# Editing an antibody Fv against the histone-like protein HU

The target was the DNA-binding histone-like protein HU from Mycoplasmatota.

Target sequence: MTKKEFIIEVAEKMDVPVRVVNEFFDKFVLVLKDRLVEGEKVQLSALGTFETTERAGRTSINPFTKETVKIEPKKVVKFKPSKFLKETVK

Starting Fv, numbered sequentially along each of VH and VL: VH: QVQLVQSGAEVKKPGASVKVSCKASGYTYTTSEMNWVRQAPGQGLEWMGWITLKSGITNYAQKVQGRVTMTADTSTSTAYMDLRSLRSDDTAVYYCARLTYILSPSGYEPEEVWGQGTTVTVSS VL: DIVMTQTPLSLSVTPGQPASISCKSSQSLLTLSGDIFLYWYLQKPGQPPQLLIYEVSNRVSGVPDRFSGSGSGTDFTLKISRVEAEDVGIYYCMQAKGFTATFGQGTKVEIK

Computed backbone of the complex, before any changes:
């Protein structure tokens, strides 16, 4: 199921134009992105929790070449599904 | 297929109201937006607003906000546009246009049908 | 409201020659998903408008492939590779982002 197909189904359930639901989705993703960039946890009941976490960097040695390998820390987006979603699929 | 038939021409005086009807024929009336568009003589197209036929949810263009009411009657598959406090610059052809999404082998595609237009003349 | 500005407002074209119509929006029509609700209409003399191109570049079934749409952001173009007599009329762009819709002023296309 594509995003477009999903949006059409939501629009049918709401009885609103598809383009209105598409605008909602765009703004939803935009707000979510902006909060995560600021480092805020976003808790959306029924759906789940989005947050940004950082995986630590590290330094290791290639056992064959003996050269140092540096792995930089990076930010990752983490999603924890709601209890509702987890129990719905059981 | 789907056809939109509008009510006949109207002549009105300034300050009066006009109500244009747009009757849809065909089987698919769900999940559709009905747009109203007008065209003054020798001028371009002007969007007035939309209504959803099932729930009657509306949104109006700023220029006509406060003077227009759009309604729908699901039992007759008819949409209405009521424009109040008419002025001479409301003289136009008024169109209804229905947009829906249809499922095809390549996915959902838009289908749009226009009514024949209703001439409204506002003169003293 | 998003203002749509078409240029030129009038075209006189020798049959078989190309035509190009520009449409510019006062605000970007870009969306995160890449869907752009930008449409092109033709209104032939004495007829209601008819949809030619939806979502920038997609032809409605039955529209000849000599019609093509392109653009993104604020700048959009309709091209007719070879103008024919049946292409005479007024062309409108329209944006329908979100809750409202706005037409451009129209471009009248005539045969020389």
């Amino acid at each position: 199921m594509t995003k477009k197909e999903f949006i059409i189904e939501v629009a049918e359930k709401m009885d609103v134009p598809v383009r209105v639901v598409n605008e909602f989705f765009d703004k939803f993703v935009l707000v979510l992105k902006d909060r995560l960039v600021e480092g805020e946890k976003v808790q959306l009941s029924a759906l789940g929790t989005f947050e940004t976490t950082e995986r630590a960097g590290r330094t290791s040695i290639n056992p064959f070449t003996k050269e140092t390998v540096k792995i930089e820390p990076k930010k990752v987006v983490k999603f924890k599904p709601s209890k509702f979603l987890k129990e719905t699929v059981k | 297929q789907v056809q939109l038939v509008q009510s006949g021409a109207e002549v009105k005086k300034p300050g009066a109201s006009v109500k244009v009807s747009c009757k849809a024929s065909g089987y698919t009336y769900t999940t559709s937006e009905m747009n109203w568009v007008r065209q003054a003589p020798g001028q371009g197209l002007e969007w007035m607003g939309w209504i959803t036929l099932k729930s009657g949810i509306t949104n109006y263009a700023q220029k006509v906000q406060g003077r227009v009411t759009m309604t729908a009657d699901t039992s007759t598959s008819t949409a209405y546009m009521d424009l109040r406090s008419l002025r001479s610059d409301d003289t136009a052809v008024y169109y209804c246009a229905r947009l829906t999404y249809i499922l095809s082998p390549s996915g959902y595609e838009p289908e749009e049908v226009w009514g024949q237009g209703t001439t409204v003349t506002v003169s003293s | 409201d998003i203002v749509m500005t078409q240029t030129p407002l009038s075209l006189s074209v020798t049959p078989g020659q190309p035509a190009s119509i520009s449409c510019k929006s006062s605000q970007s029509l870009l969306t995160l998903s890449g869907d752009i609700f930008l449409y092109w209409y033709l209104q032939k003399p004495g007829q209601p408008p008819q949809l030619l191109i939806y979502e920038v570049s997609n032809r409605v079934s039955g529209v000849p492939d000599r019609f093509s749409g392109s653009g993104s952001g604020t700048d959009f173009t309709l091209k007719i590779s070879r103008v024919e007599a049946e292409d005479v009329g007024i062309y409108y762009c329209m944006q329908a982002k979100g809750f409202t819709a706005t037409f451009g002023q129209g471009t009248k296309v005539e045969i020389k």

All structures and binding effects described here were computed, and none was measured in a laboratory.

## CDR-H2, CDR-H3 and CDR-L3

Round 1 combined VH Trp50→Gln with VL Lys97→Leu and gave a large predicted loss against the starting design, which remained the running best. Trp50 had rested against target Pro17 and Val20, a nonpolar patch that a smaller, polar glutamine would probably cover poorly. Leucine removed a positive charge near target Lys27, but any benefit was hidden, and the variant could not be placed reliably.

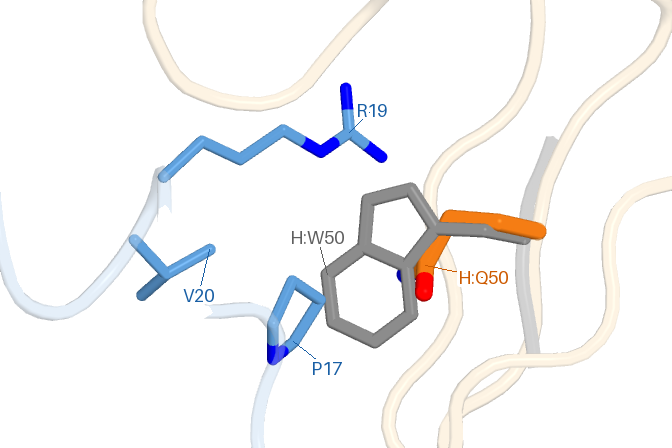
VH Trp50→Gln near target Pro17, Arg19 and Val20, with the old side chain gray, the new one orange and target residues blue. In every panel, a dashed line is a polar contact in that particular model; the text goes by what most predictions agree on, which may be fewer bonds.

In round 2, VH Tyr101→Ser accompanied VL Lys97→Leu, and the pair was predicted to bind more weakly. Tyr101 had lain against target Ile8 and Val18, which serine is probably too short to cover. The binding position was again uncertain. Since both rounds shared the VL edit, the milder loss here suggested that the Trp50 edit was costlier than the Tyr101 edit.

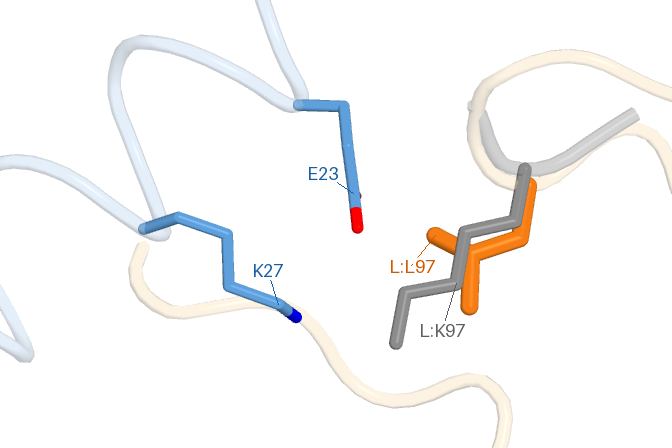
VL Lys97→Leu with target Glu23 and Lys27.

VH Tyr108→Trp and VL Phe99→Thr, in round 3, produced a large predicted loss. Tyr108 had contacted target Glu5 and Ile8, and Phe99 had covered target Val20. One ring was enlarged and the other removed, so either crowding or lost nonpolar contact could have been responsible. No dependable complex emerged to distinguish them.

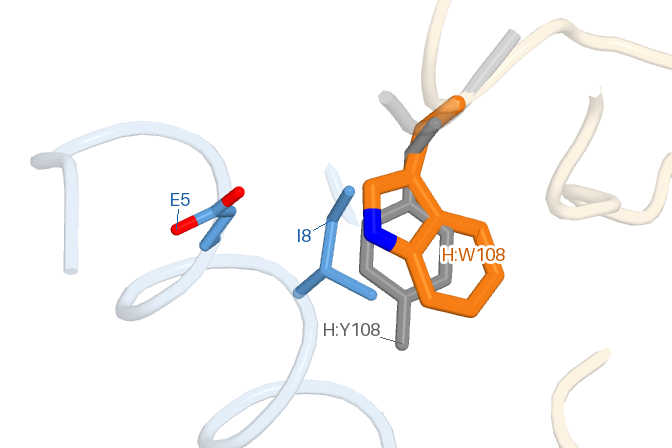
VH Tyr108→Trp with target Glu5 and Ile8.

Round 4 paired VH Ile57→Leu with VH Tyr108→Asp, for a predicted loss. Ile57 had only grazed target Met14, Asp15 and Val16. Aspartate removed the ring next to target Ile8 and could have brought a negative charge near target Glu5, although the new arrangement was unresolved. Together, rounds 3 and 4 were consistent with a site fitted to tyrosine, without isolating it.

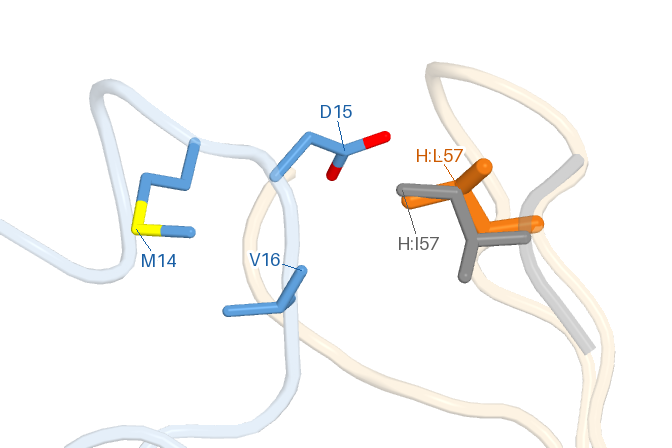
VH Ile57→Leu with target Met14, Asp15 and Val16.

## Around target Arg19 and Asp15

A large predicted loss followed VH Glu33→Asp and VL Gly98→Val in round 5. Both original residues had held target Arg19: Glu33 through a salt bridge, while also touching target Pro17, and Gly98 through a backbone hydrogen bond. Aspartate keeps the charge but shortens its reach, and valine restricts backbone shapes open to glycine. Either might have disturbed the arginine site, though the model settled on no clear orientation.

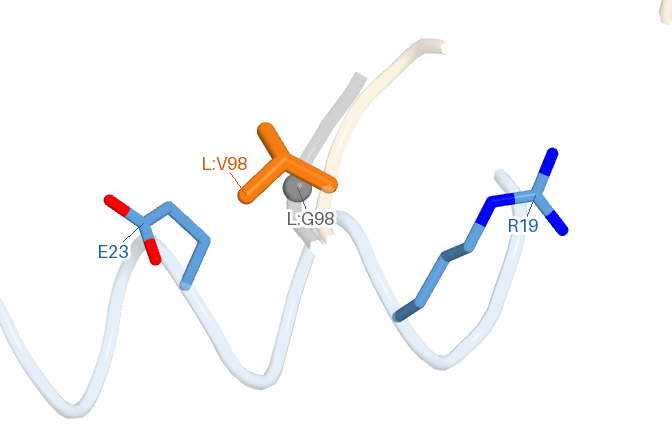
VL Gly98→Val with target Arg19 and Glu23.

With VL Phe99→Leu and VL Thr100→Ile, the round 6 variant was predicted to bind much more weakly. Phe99 had met target Val20, and the Thr100 backbone had hydrogen-bonded to target Arg19. The new contacts could not be established, but nonpolar side chains alone did not suffice, perhaps because ring shape or loop conformation mattered.

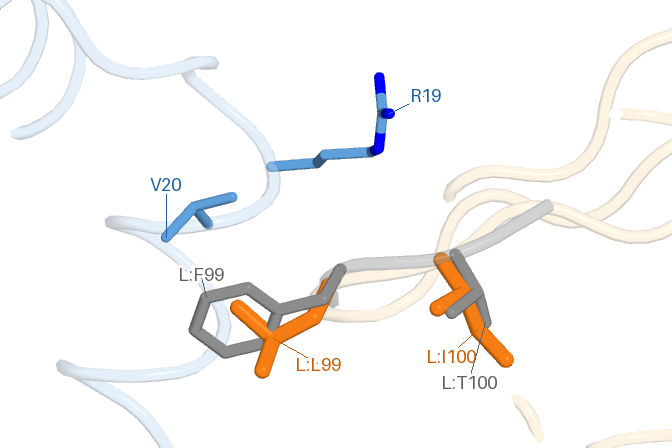
VL Phe99→Leu and Thr100→Ile with target Arg19 and Val20.

Round 7 introduced VH Lys54→Arg and VL Ala101→Tyr and brought a large predicted loss. Lys54 had sat against target Asp15, while Ala101 had lightly touched target Arg19. Arginine preserved the charge, whereas tyrosine added considerable bulk beside the Arg19 site. Crowding was plausible, but without a trustworthy complex neither edit could be singled out, and the starting design stayed the running best.

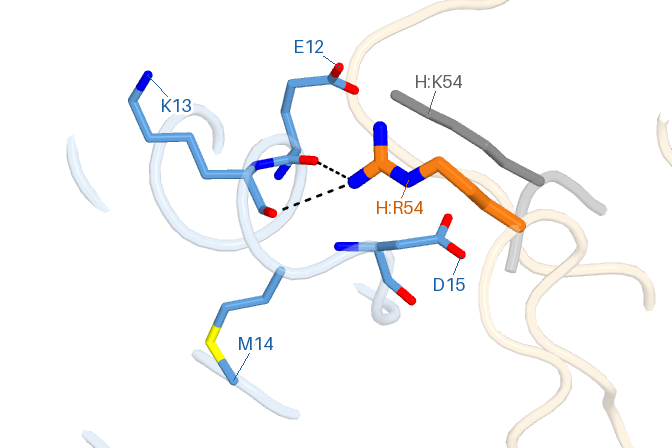
VH Lys54→Arg with target Glu12, Lys13, Met14 and Asp15.

## The VL loops

VL Thr31→Asp and VL Ser33→Tyr left predicted binding essentially unchanged in round 8 and were not kept. Asp31 retained the threonine's contact with target Asp26 and gained a hydrogen bond to target Asn22, but placed like charges close together. Tyr33 gave up the serine's hydrogen bond to target Lys3, still lay against that residue and reached target Phe25. VL Leu32 also lost its packing against Asp26. These effects may have cancelled.

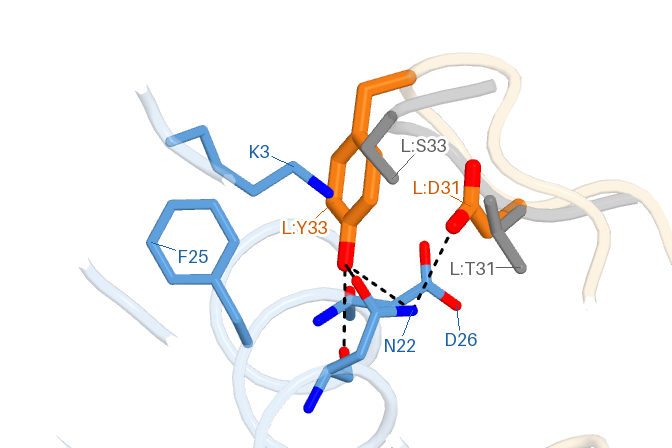
VL Thr31→Asp and Ser33→Tyr with target Lys3, Asn22, Phe25 and Asp26.

For VL Gly98→Tyr with VL Phe99→Gly, in round 9, the outcome was a large predicted loss. The edits replaced the glycine that bonded to target Arg19 and stripped away the ring covering target Val20. Moving an aromatic side chain one position earlier apparently did not compensate, and the binding mode was left undetermined.

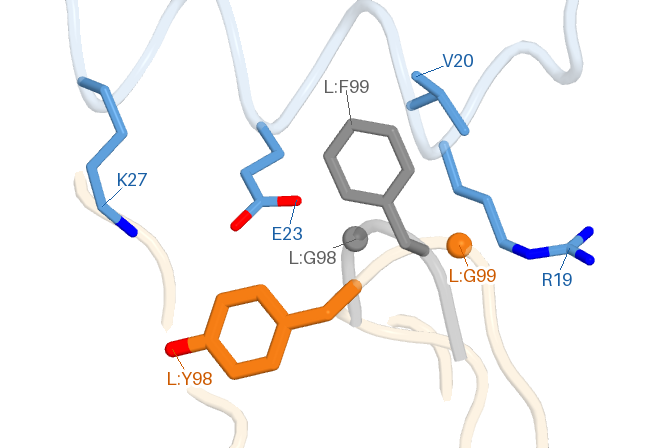
VL Gly98→Tyr and Phe99→Gly with target Arg19, Val20, Glu23 and Lys27.

## CDR-H1 and its VL partners

Round 10 made VH Thr30→Gly and VH Thr31→Ala, yielding a predicted gain and a new running best. Thr30 had made no consistent target contact, whereas Gly30 brushed target Glu12. Ala31 kept the threonine's contact with Glu12 and added target Ala11. Smaller residues may have let the loop settle closer to this helix, though their contributions were not separated. Elsewhere, VL Thr31 lost its packing against target Asp26.

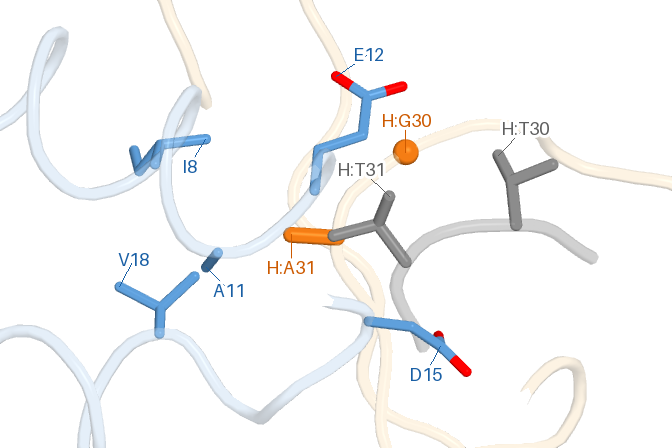
VH Thr30→Gly and Thr31→Ala with target Ile8, Ala11, Glu12, Asp15 and Val18.

On that new background, VL Asp35→Val and VL Phe99→Ser were predicted to bind more weakly in round 11. Asp35 had formed salt bridges with target Lys3 and Lys4, but uncharged valine only skimmed Lys4. Ser99 exchanged the ring's packing on target Val20 for marginal contact with target Arg19 and Val20. Both the charge pairing and the nonpolar cover could have mattered.

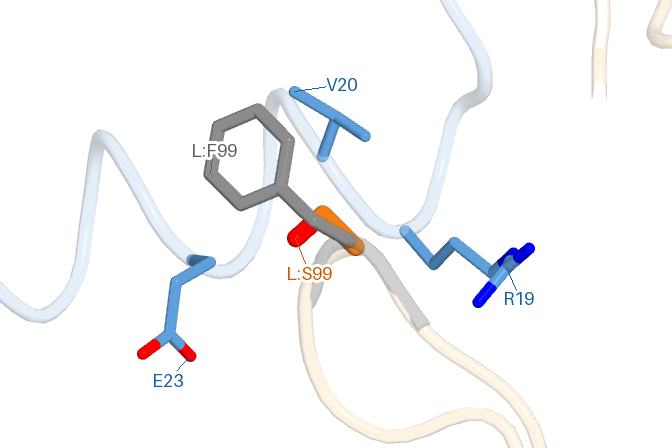
VL Phe99→Ser with target Arg19, Val20 and Glu23.

Round 12 tested VH Tyr29→Ser alongside VL Phe99→Ser and also returned a predicted loss. Neither residue at VH position 29 engaged the target consistently, while Ser99 again made only faint contact with target Arg19 and Val20. The missing phenyl ring was the simplest explanation, and it fitted every Phe99 variant, but Tyr29 might also have supported its own loop.

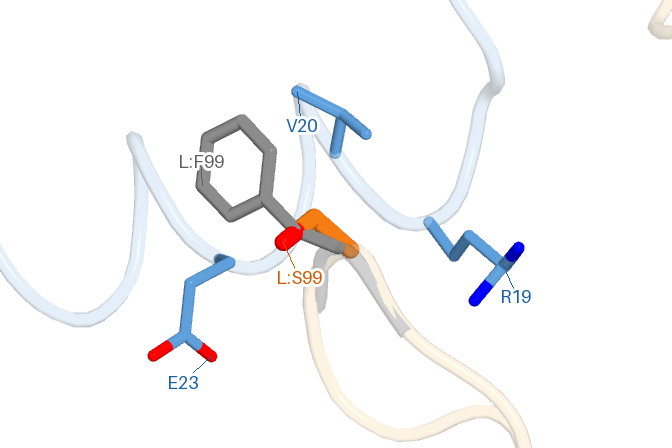
VL Phe99→Ser with target Arg19, Val20 and Glu23.

The round 13 edits, VH Glu33→Leu and VL Phe37→Leu, caused a large predicted loss. Leucine could not reproduce the salt bridge from Glu33 to target Arg19, and it offered less surface than Phe37, which had lain against target Arg19 and Asn22. The arginine probably lost support from both chains, although no credible complex was obtained. The round 10 design remained the running best.

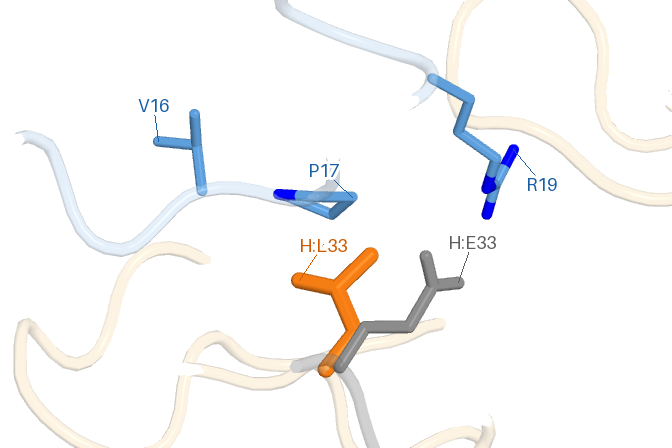
VH Glu33→Leu, laid onto the earlier design's pose, with target Val16, Pro17 and Arg19.

## CDR-H3 and the surrounding loops

In round 14, VH Leu53→Glu with VH Pro110→Val was predicted to bind more tightly and became the running best. Local contacts did not explain this: position 53 only grazed target Asp15 before and after, and position 110 had no steady target contact. However, the unedited VH Leu103 now packed against target Glu5, Ile8 and Glu9. Replacing proline may have allowed CDR-H3 to shift, but neither edit was tested alone.

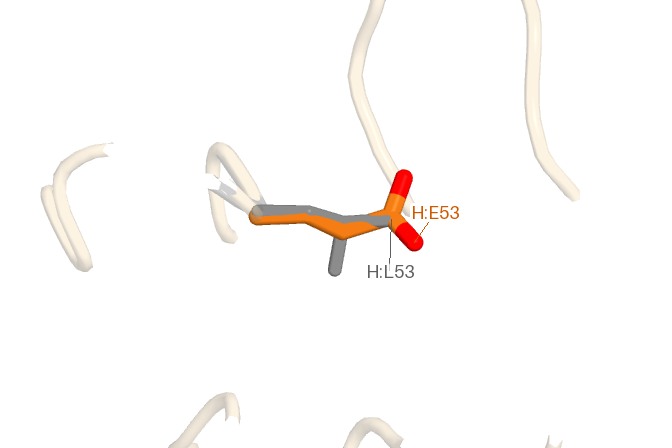
VH Leu53→Glu, with no target residue close enough to be drawn.

VL Ser33→Ala and VL Gly98→Ile led to a predicted loss in round 15 and were dropped. Alanine lost the serine's hydrogen bond to target Lys3, leaving slight contact with it and target Asp26. Ile98 leaned on target Glu23, but the backbone bond to target Arg19 was gone. As with valine and tyrosine, a bulky side chain at position 98 may have been incompatible with the loop shape that held the arginine.

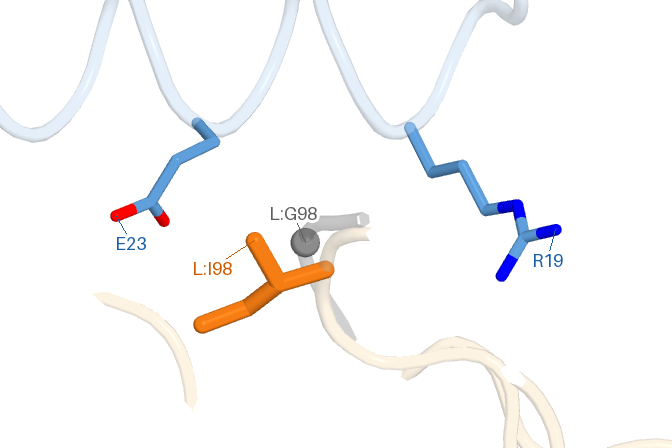
VL Gly98→Ile with target Arg19 and Glu23.

Round 16 combined VH Glu33→Arg with VH Gly107→Lys, and the variant was predicted to bind much more weakly. Arg33 replaced the acidic partner of target Arg19 with a like charge. Gly107 had just touched target Glu5, but any attraction from lysine could not be assessed because the placement was unreliable. All the Glu33 variants were consistent with a need for both negative charge and sufficient reach.

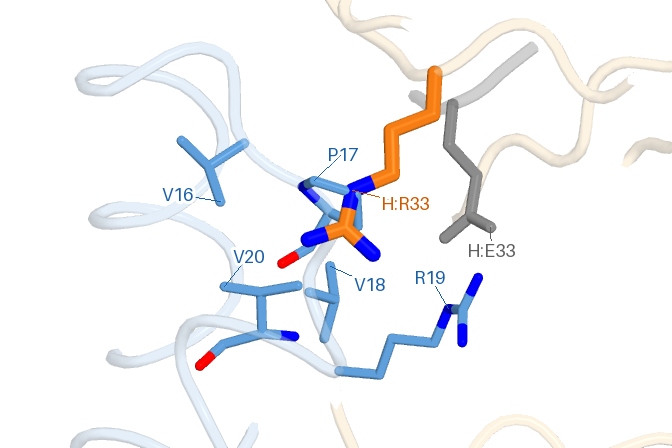
VH Glu33→Arg, laid onto the earlier design's pose, with target Val16, Pro17, Val18, Arg19 and Val20.

## The interface as a whole

The best design overall came from round 14 and carried VH Thr30→Gly, Thr31→Ala, Leu53→Glu and Pro110→Val, with VL unchanged. It showed a large predicted gain over the start, and its interface was modelled with moderate confidence.

Final sequence: VH: QVQLVQSGAEVKKPGASVKVSCKASGYTYGASEMNWVRQAPGQGLEWMGWITEKSGITNYAQKVQGRVTMTADTSTSTAYMDLRSLRSDDTAVYYCARLTYILSPSGYEVEEVWGQGTTVTVSS VL: DIVMTQTPLSLSVTPGQPASISCKSSQSLLTLSGDIFLYWYLQKPGQPPQLLIYEVSNRVSGVPDRFSGSGSGTDFTLKISRVEAEDVGIYYCMQAKGFTATFGQGTKVEIK

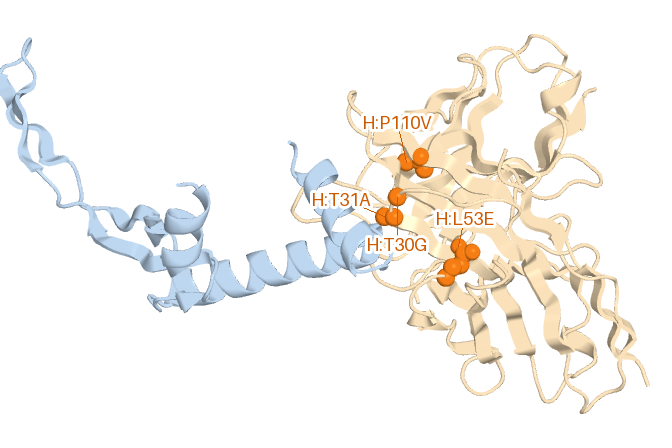
The final complex, with the target pale blue, the binder pale orange and side chains that differ from the start as orange spheres.

Because edits came in pairs, preferences at single positions were inferences. The predictions favored enclosing target Arg19 with a glutamate at VH 33, an aromatic ring at VL Phe37, and backbone hydrogen bonds from VL Gly98 and Thr100. They also favored aromatic cover on the target's nonpolar surface: VH Trp50 on Pro17 and Val20, VL Phe99 on Val20, VH Tyr101 on Ile8 and Val18, and VH Tyr108 on Lys4 and Ile8, with VH Leu103 alongside.

Polar contacts completed the modelled interface. The small hydroxyl residues VH Thr52 and Ser55, which were never varied, hydrogen-bonded to target Asp15, and the acidic VL Asp35 and Glu55 complemented the target's Lys3 and Lys4 patch. Near target Ala11 and Glu12, the predictions favored small residues at VH 30 and 31, with the Gly30 backbone bonding to Glu12 in the final model. They disfavored shortening, neutralizing or reversing the charged side chain at VH 33, adding bulk at VL 98 or 101, and replacing the aromatic rings that faced the target.